# Designing a minibinder against a DUF2764 protein

The target is a DUF2764 domain-containing protein from Spirochaetaceae, or possibly one domain of it.

Target sequence: MNRYYYTVASLPAVRFEEAPFLSEENFLEMCRVEATPEDLEYIASARLLPETLDTPAEGVLERWNRAVREFRCHAAQLRAQNLGWEADRLPRPEGIDASMAERTRSIVNEDTPLKMENALMRWLWQVAEDLECGHHFDREQLVVYHLKLQLAARRARLADSSRGGEEYDRQYETVAHSLMEIAT

The site is mostly helical. It includes a nonpolar patch around P113, L114 and M116, a helical face running from Y168 to I182, and charged residues such as R72, R79 and E117. The binder has 70 residues in three helices.

Starting binder: DEEEVAAAAAVLTSFYKDLKGLRDSAEDDEDEEESKEIIEEEMEEYAEALKELKSDPPKGMAAWRKLFGR

The predicted pose of the binder on its target:
């Protein structure tokens, strides 16, 4: 098990309510100083919203991906129910306790988009905090830092009312190619 | 309100990607095919709302409220 004492000691604190000091690129550059190629790849692969759920993962990444999948399944079912679609035909959550269904309902029932995003990001922050337990100076702690960095950066971007149009464009571009494929 | 429009775009984009991931993981059999149809219908509603949010923000916000039972 590799220990990254220098890297972890050098990282500034990241807090949910504050814009992060480091960019994601700078964080990964700091990790590159002493992380093995394998551990760097593991740390760098952490995404807030994984694009695929069938990519093999282990440790903290596997637990993170599972939590996101459970939320996705619950949220899809709740939205289908609200719209009168056949929710029982959607993929079912697996291996989840009753608190996840209620958590998801609470998040998707927020009455404005901003409140919903804040509730979702705060829940994901709590998931990250829980995953950090027992991890000290290891690659898993660095994965959690990377996730928290992405969360704080996303929240800061959404809170900046002067850049709402830029944030819309950024979000739209992440799916624009896929949307054009559906339209054919 | 530009903040709410940006947040709505973030929500719609996130859930669209979530559904796309679930659809792309599904097997090609009769049971999974029904799931894909429902997922694709939901994806189309998010896509329409997201596009409308760009061209007519008040109408896009109304579409968001409908999708989330508001």
């Amino acid at each position: 098990m590799n220990r990254y004492y220098y890297t972890v000691a050098s990282l500034p604190a990241v807090r949910f309510e504050e814009a992060p000091f480091l960019s994601e690129e700078n964080f990964l550059e700091m990790c590159r100083v002493e992380a093995t190629p394998e551990d760097l790849e593991y740390i760098a692969s952490a995404r807030l919203l994984p694009e695929t759920l069938d990519t093999p993962a282990e440790g903290v990444l596997e637990r993170w991906n599972r939590a996101v999948r459970e939320f996705r399944c619950h949220a899809a079912q709740l939205r289908a129910q609200n719209l009168g679609w056949e929710a029982d035909r959607l993929p079912r959550p697996e291996g989840i306790d009753a608190s996840m269904a209620e958590r998801t309902r609470s998040i998707v029932n927020e009455d404005t988009p901003l409140k919903m995003e804040n509730a979702l990001m705060r829940w994901l922050w709590q998931v990250a905090e829980d995953l950090e337990c027992g991890h000290h100076f290891d690659r898993e702690q660095l994965v959690v830092y990377h996730l928290k960095l992405q969360l704080a950066a996303r929240r800061a971007r959404l809170a900046d009312s002067s850049r709402g149009g830029e944030e819309y464009d950024r979000q739209y571009e992440t799916v624009a190619h896929s949307l054009m494929e559906i339209a054919t | 309100d530009e903040e709410e429009v940006a947040a709505a775009a973030a929500v719609l984009t996130s859930f669209y990607k979530d559904l796309k991931g679930l659809r792309d993981s599904a097997e090609d059999d009769e049971d999974e095919e029904e799931s894909k149809e429902i997922i694709e219908e939901e994806m189309e509603e998010y896509a329409e709302a997201l596009k409308e949010l760009k061209s007519d923000p008040p109408k896009g916000m109304a579409a968001w409220r409908k999708l989330f039972g508001r």

All structures and binding effects here are computed predictions, and none is an experimental finding. Each variant is built on the best design so far, called the template, and compared with it. Changes always refer to binder residues.

## A10Q/D18A/E32A

The predicted consequence of A10Q/D18A/E32A for complex formation is a gain. In helix 1, A10 only rests against the target, whereas the longer Q10 hydrogen-bonds to the target's E117 and Q171. An amide can both donate and accept hydrogen bonds, which suits these polar neighbours. A18 gives up a salt bridge to the target's R72, and position 32 has no steady contact either way. Q10 is a plausible source of the gain, though it is not tested alone. This variant becomes the template.

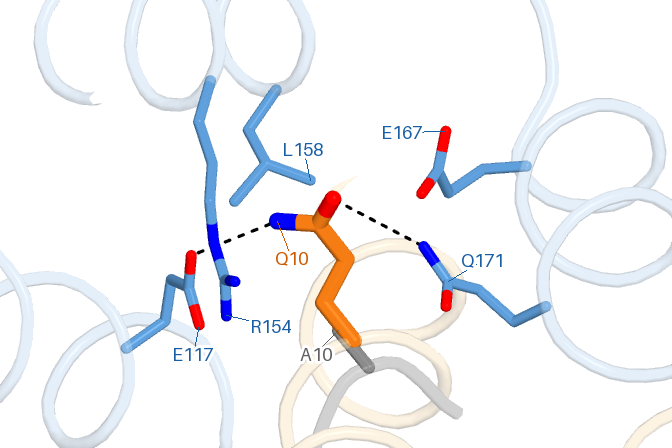
A10Q near the target's E117, R154 and Q171, with the old side chain in gray, the new one in orange and target residues in blue. These views use one predicted model apiece and draw its polar contacts as dashes; the description keeps to bonds found in a majority of the models.

## E2P/E3D/E4G

With E2P/E3D/E4G, predicted affinity falls far below the template's. At the start of helix 1, E3 and E4 both lie against the target's L114, and E4 hydrogen-bonds to its backbone. The shorter D3 loses steady contact, G4 only grazes the target's P113, and position 2 remains peripheral. Losing the glutamates' reach probably loosens this end of the helix. The template stays.

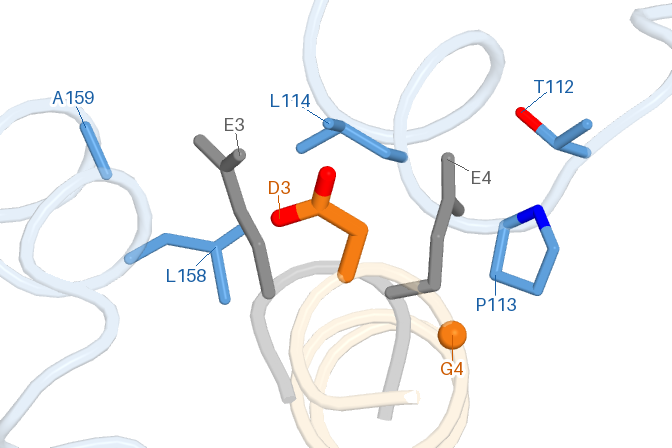
E3D and E4G near the target's T112, P113 and L114.

## F15W/E45R/L50F/R70N

If the binder takes on F15W/E45R/L50F/R70N, the complex is predicted to form far less readily. In helix 1, the bulkier W15 keeps the target's A75 and V108 but exchanges F71 and M116 for R79. In helix 2, F50 keeps the leucine's partners and adds Q171, while position 45 stays marginal. N70 loses the terminal arginine's hydrogen bonds to the target backbone at V108, N109 and E110. Poor fit of the larger rings may contribute, but the causes cannot be separated. None of these changes is kept.

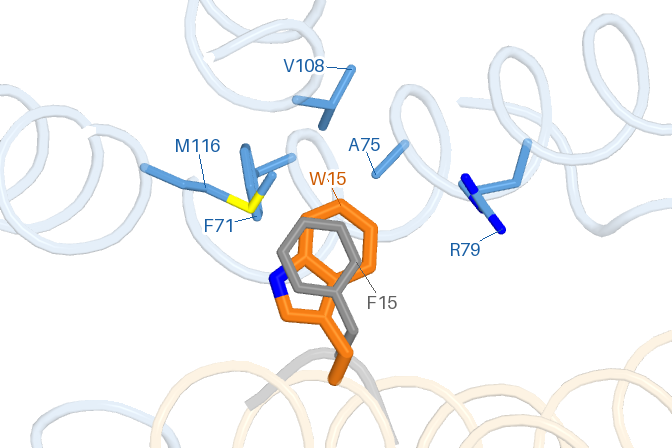
F15W among the target's F71, A75, R79, V108 and M116.

## W64Y

For W64Y, the computed effect on complex formation is a loss. In helix 3, W64 spreads across the target's D111, T112, P113 and M116, whereas Y64 reaches only P113. Because the change stands alone, the loss can be assigned to this position. Tryptophan's broad double ring seems to cover the patch in a way tyrosine cannot, and it stays.

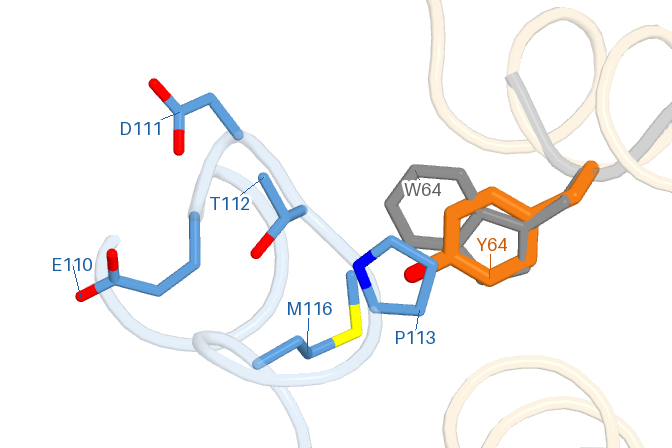
W64Y beside the target's D111, T112, P113 and M116.

## A7D/A9K/S14V/L22V

A7D/A9K/S14V/L22V leaves predicted affinity greatly diminished. The variant has no reliably modelled placement on the target, so only the old helix 1 contacts can guide us. A7 sits against the target's P113 and L114, A9 against Y168, and L22 against R72 and C73, while S14 hydrogen-bonds to R154. Aspartate at 7 could bury a charge against nonpolar residues, and valine at 14 has no hydroxyl to offer. These remain guesses, and the template is unchanged.

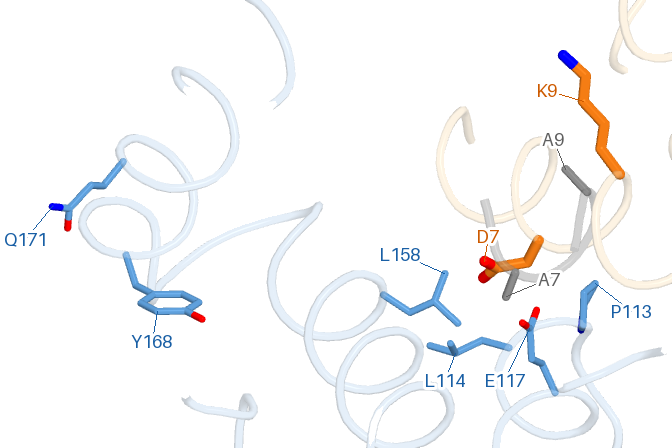
A7D and A9K with the target's P113, L114, Y168 and Q171.

## K17Q/A18D/R70S

Given K17Q/A18D/R70S, the complex is expected to form about as readily as before. Q17 loses the lysine's salt bridge to the target's E51, and S70 loses the arginine's hydrogen bonds to the target backbone. Meanwhile, D18 restores the salt bridge to the target's R72. Either these effects offset each other or the contacts matter little. The template stays.

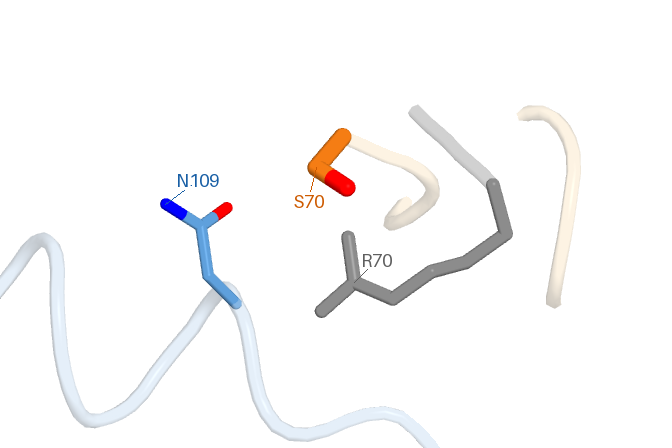
R70S near the target's N109, with the old binder laid onto the new pose.

## Y16F/R23K/R70K

Y16F/R23K/R70K brings a predicted gain in complex formation. F16 keeps the tyrosine's packing against the target's V175, S178 and L179 without its hydrogen bonds, suggesting that the ring is the useful part. K70 still hydrogen-bonds to the target backbone from V108 to E110, and now lies against the acidic D111. K23 loses a faint contact with the target's I182. The contacts do not clearly explain the gain, but all three changes enter the template.

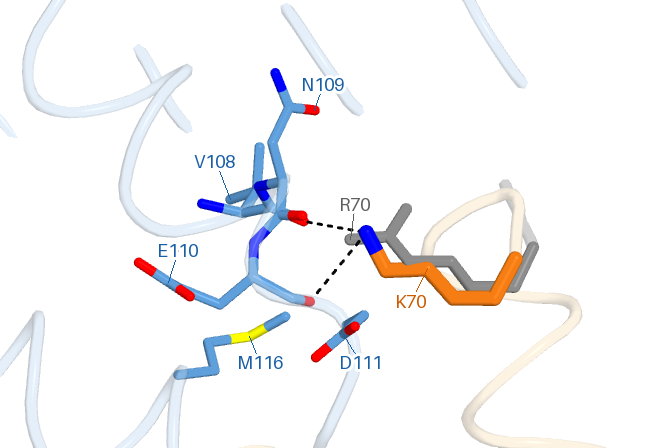
R70K beside the target's V108, N109, E110 and D111.

## A7G/A9V/W64E

Predicted affinity for A7G/A9V/W64E is far weaker than the template's. Without alanine's methyl group, G7 only brushes the target's P113 and L114, and glycine also tends to destabilize helices. V9 keeps the target's Y168 and adds Q171. E64 retains only P113 and brings a charge to a largely nonpolar patch. This agrees with W64Y, although the other changes may share the blame. The variant is set aside.

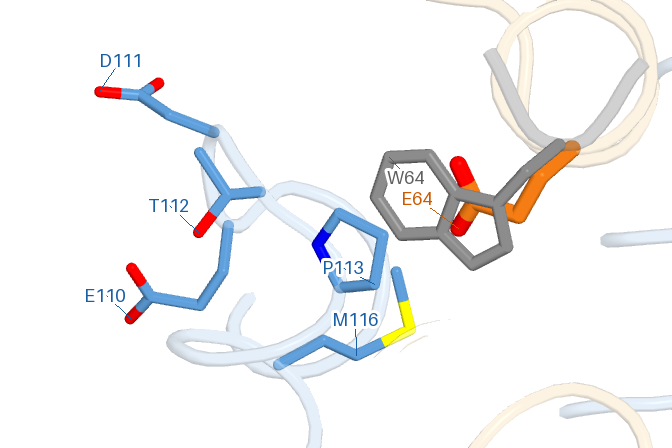
W64E near the target's T112, P113 and M116.

## D31E

With D31E alone, the modelled complex forms about as readily as the template's. Neither side chain at this helix 2 position makes steady contact with the target, and the charge is the same, so little effect makes sense. The template keeps D31.

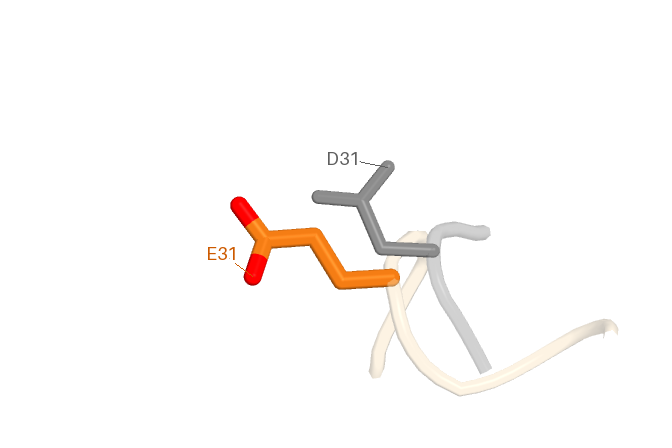
D31E, with no target residue close enough to be drawn.

## K17L/L22I/S25A

The predicted effect of K17L/L22I/S25A on complex formation is close to none. Position 17 shifts from the target's T174 to E51 and R72. I22 keeps C73 and trades R72 for A76 and P91, which A25 also touches. Elsewhere, the binder's Q10 loses its hydrogen bond to Q171. The new nonpolar contacts apparently rearrange the interface without a net benefit, and the template stays.

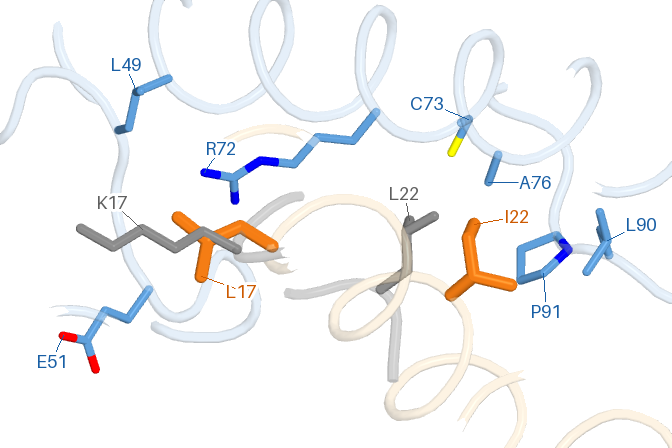
L22I and K17L near the target's E51, R72, C73, A76 and P91.

## K17L/D31E/S35L/I38G

For K17L/D31E/S35L/I38G, predicted affinity improves over the template. L17 again meets the target's E51 and R72, and E31 only skims R89. In helix 2, L35 adds the target's W85 to the serine's contact with L90, while G38 gives up the isoleucine's packing on W85, R89 and L90. Leucine suits this nonpolar surface, and the smaller residue one turn away may leave it room. K17L and D31E appeared earlier in neutral variants, which points toward positions 35 and 38 without proving their role. All four changes are carried forward.

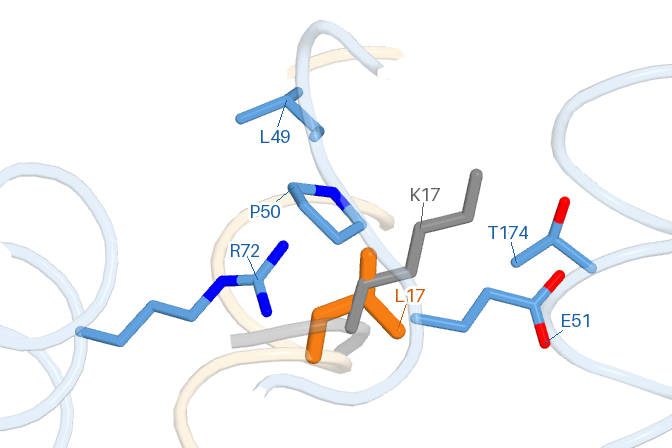
K17L near the target's E51, R72 and T174.

## V11W/F16Y/K51L

If the template acquires V11W/F16Y/K51L, its complex is predicted to form much less readily. V11 fits against the target's M116 and E117, and W11 additionally reaches F71, I107, P113 and L120. Y16 regains hydrogen bonds to the target's S178 and L179, while L51 nearly loses Y172. However, the binder's E3 and Q10 lose contacts, suggesting that the large tryptophan pushes helix 1 out of place. More contacts at one position need not mean a better fit. The template stays.

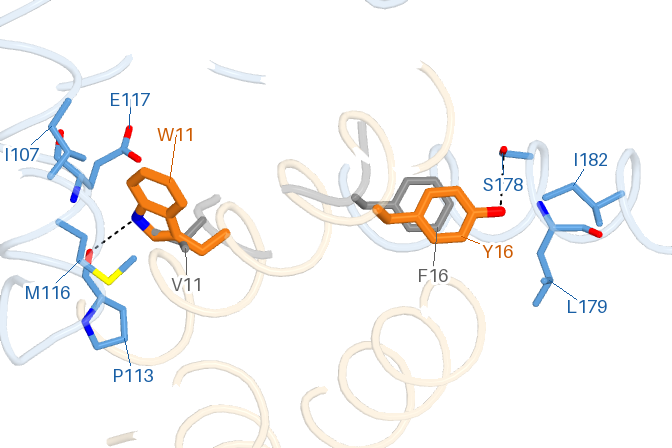
V11W and F16Y with the target's P113, M116, E117, S178 and L179.

## Q10T/A18W/E42G

Q10T/A18W/E42G results in a predicted loss in complex formation. In the template, Q10 hydrogen-bonds to the target's R154 and E167 and packs against E117 and L158, but the shorter T10 keeps only E117. In helix 2, G42 removes the salt bridge to the target's R79. W18 adds packing against the target's L49, F71 and L120, which apparently does not make up for the missing polar contacts. These changes are dropped.

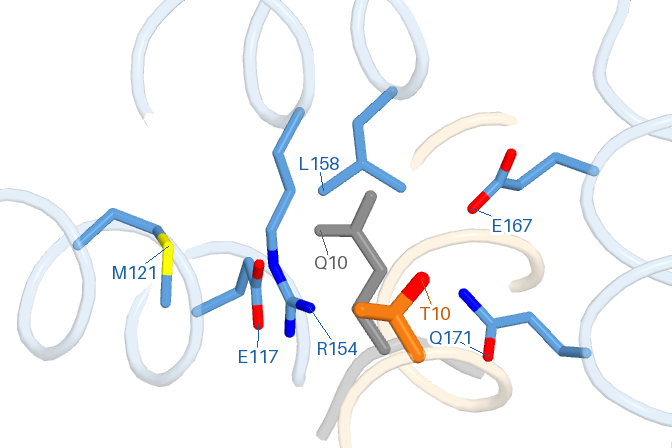
Q10T among the target's E117, R154, L158 and E167.

## E42D

E42D raises predicted affinity above the template's. Like the glutamate, D42 forms a salt bridge with the target's R79 and rests against L83. Nearby, the binder's I39 gains contact with W85 and Y46 with R79, though some contacts are lost elsewhere. The shorter acid may let helix 2 settle closer while keeping the charge pair. The mechanism is an inference, but the gain belongs to this single change, which joins the template.

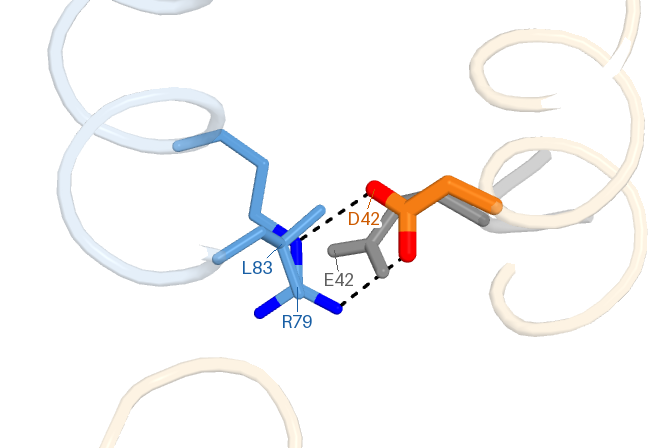
E42D beside the target's R79 and L83.

## E3D/E4R/E31Q/L50F

With E3D/E4R/E31Q/L50F, the complex is expected to form far less readily. The binder shifts on the target, and positions 3, 4 and 31 are left without steady contacts. Gone are E3's packing on the target's L114 and L158 and E4's hydrogen bonds to T112 and L114. F50 leaves the target's Y168, Q171, Y172 and V175 for L179. E3D and L50F each appeared in an earlier poor variant, but neither is tested alone. The template stays.

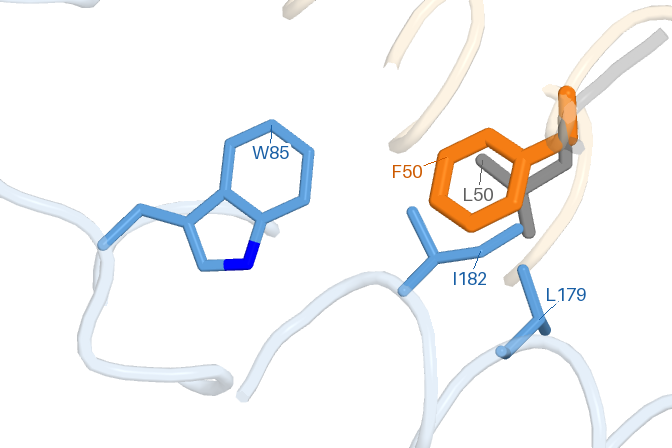
L50F with the target's W85, L179 and I182, with the old binder laid onto the new pose.

## The final design

The best design is the E42D variant, which also carries A10Q/D18A/E32A, Y16F/R23K/R70K and K17L/D31E/S35L/I38G. Its interface is modelled with confidence, and it is predicted to bind far better than the starting binder.

Final binder: DEEEVAAAAQVLTSFFLALKGLKDSAEDDEEAEELKEGIEEDMEEYAEALKELKSDPPKGMAAWRKLFGK

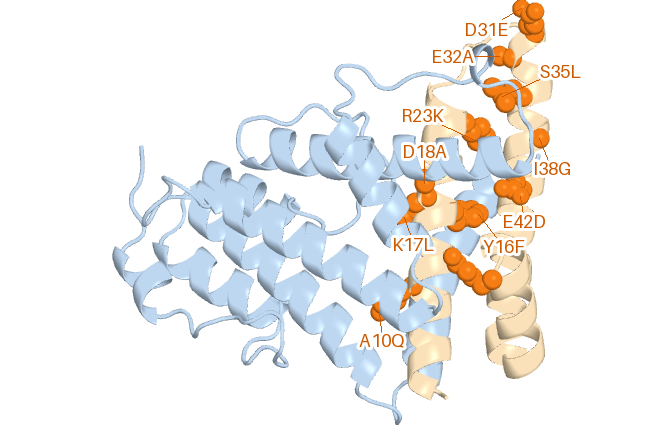
The final complex, with the target in pale blue, the binder in pale orange and side chains that differ from the start as orange spheres.

## What this target wants

The clearest preferences in the predictions come from single changes: tryptophan at binder position 64, covering the target's T112, P113 and M116, and aspartate at 42, paired with R79.

The other preferences rest on grouped changes and are less certain. Along helix 1, the predictions favor glutamates at 3 and 4 near the target's L114, alanine at 7, and glutamine at 10 reaching into the polar cluster around R154. They also favor valine at 11 and phenylalanines at 15 and 16. In helix 2, they favor leucine at 35 against the target's W85 and L90, together with glycine at 38, and leucine at 50 on the Y168 to V175 face. Lysine at 70 suits the target's loop near D111, though its hydrogen bonds may be dispensable.

The predictions argue against shortening the side chains at 3, 4, 10 or 64, putting glycine or aspartate at 7, removing the acid at 42, and introducing bulkier aromatics at 11, 15 or 50. Positions 17 and 31 appear more forgiving.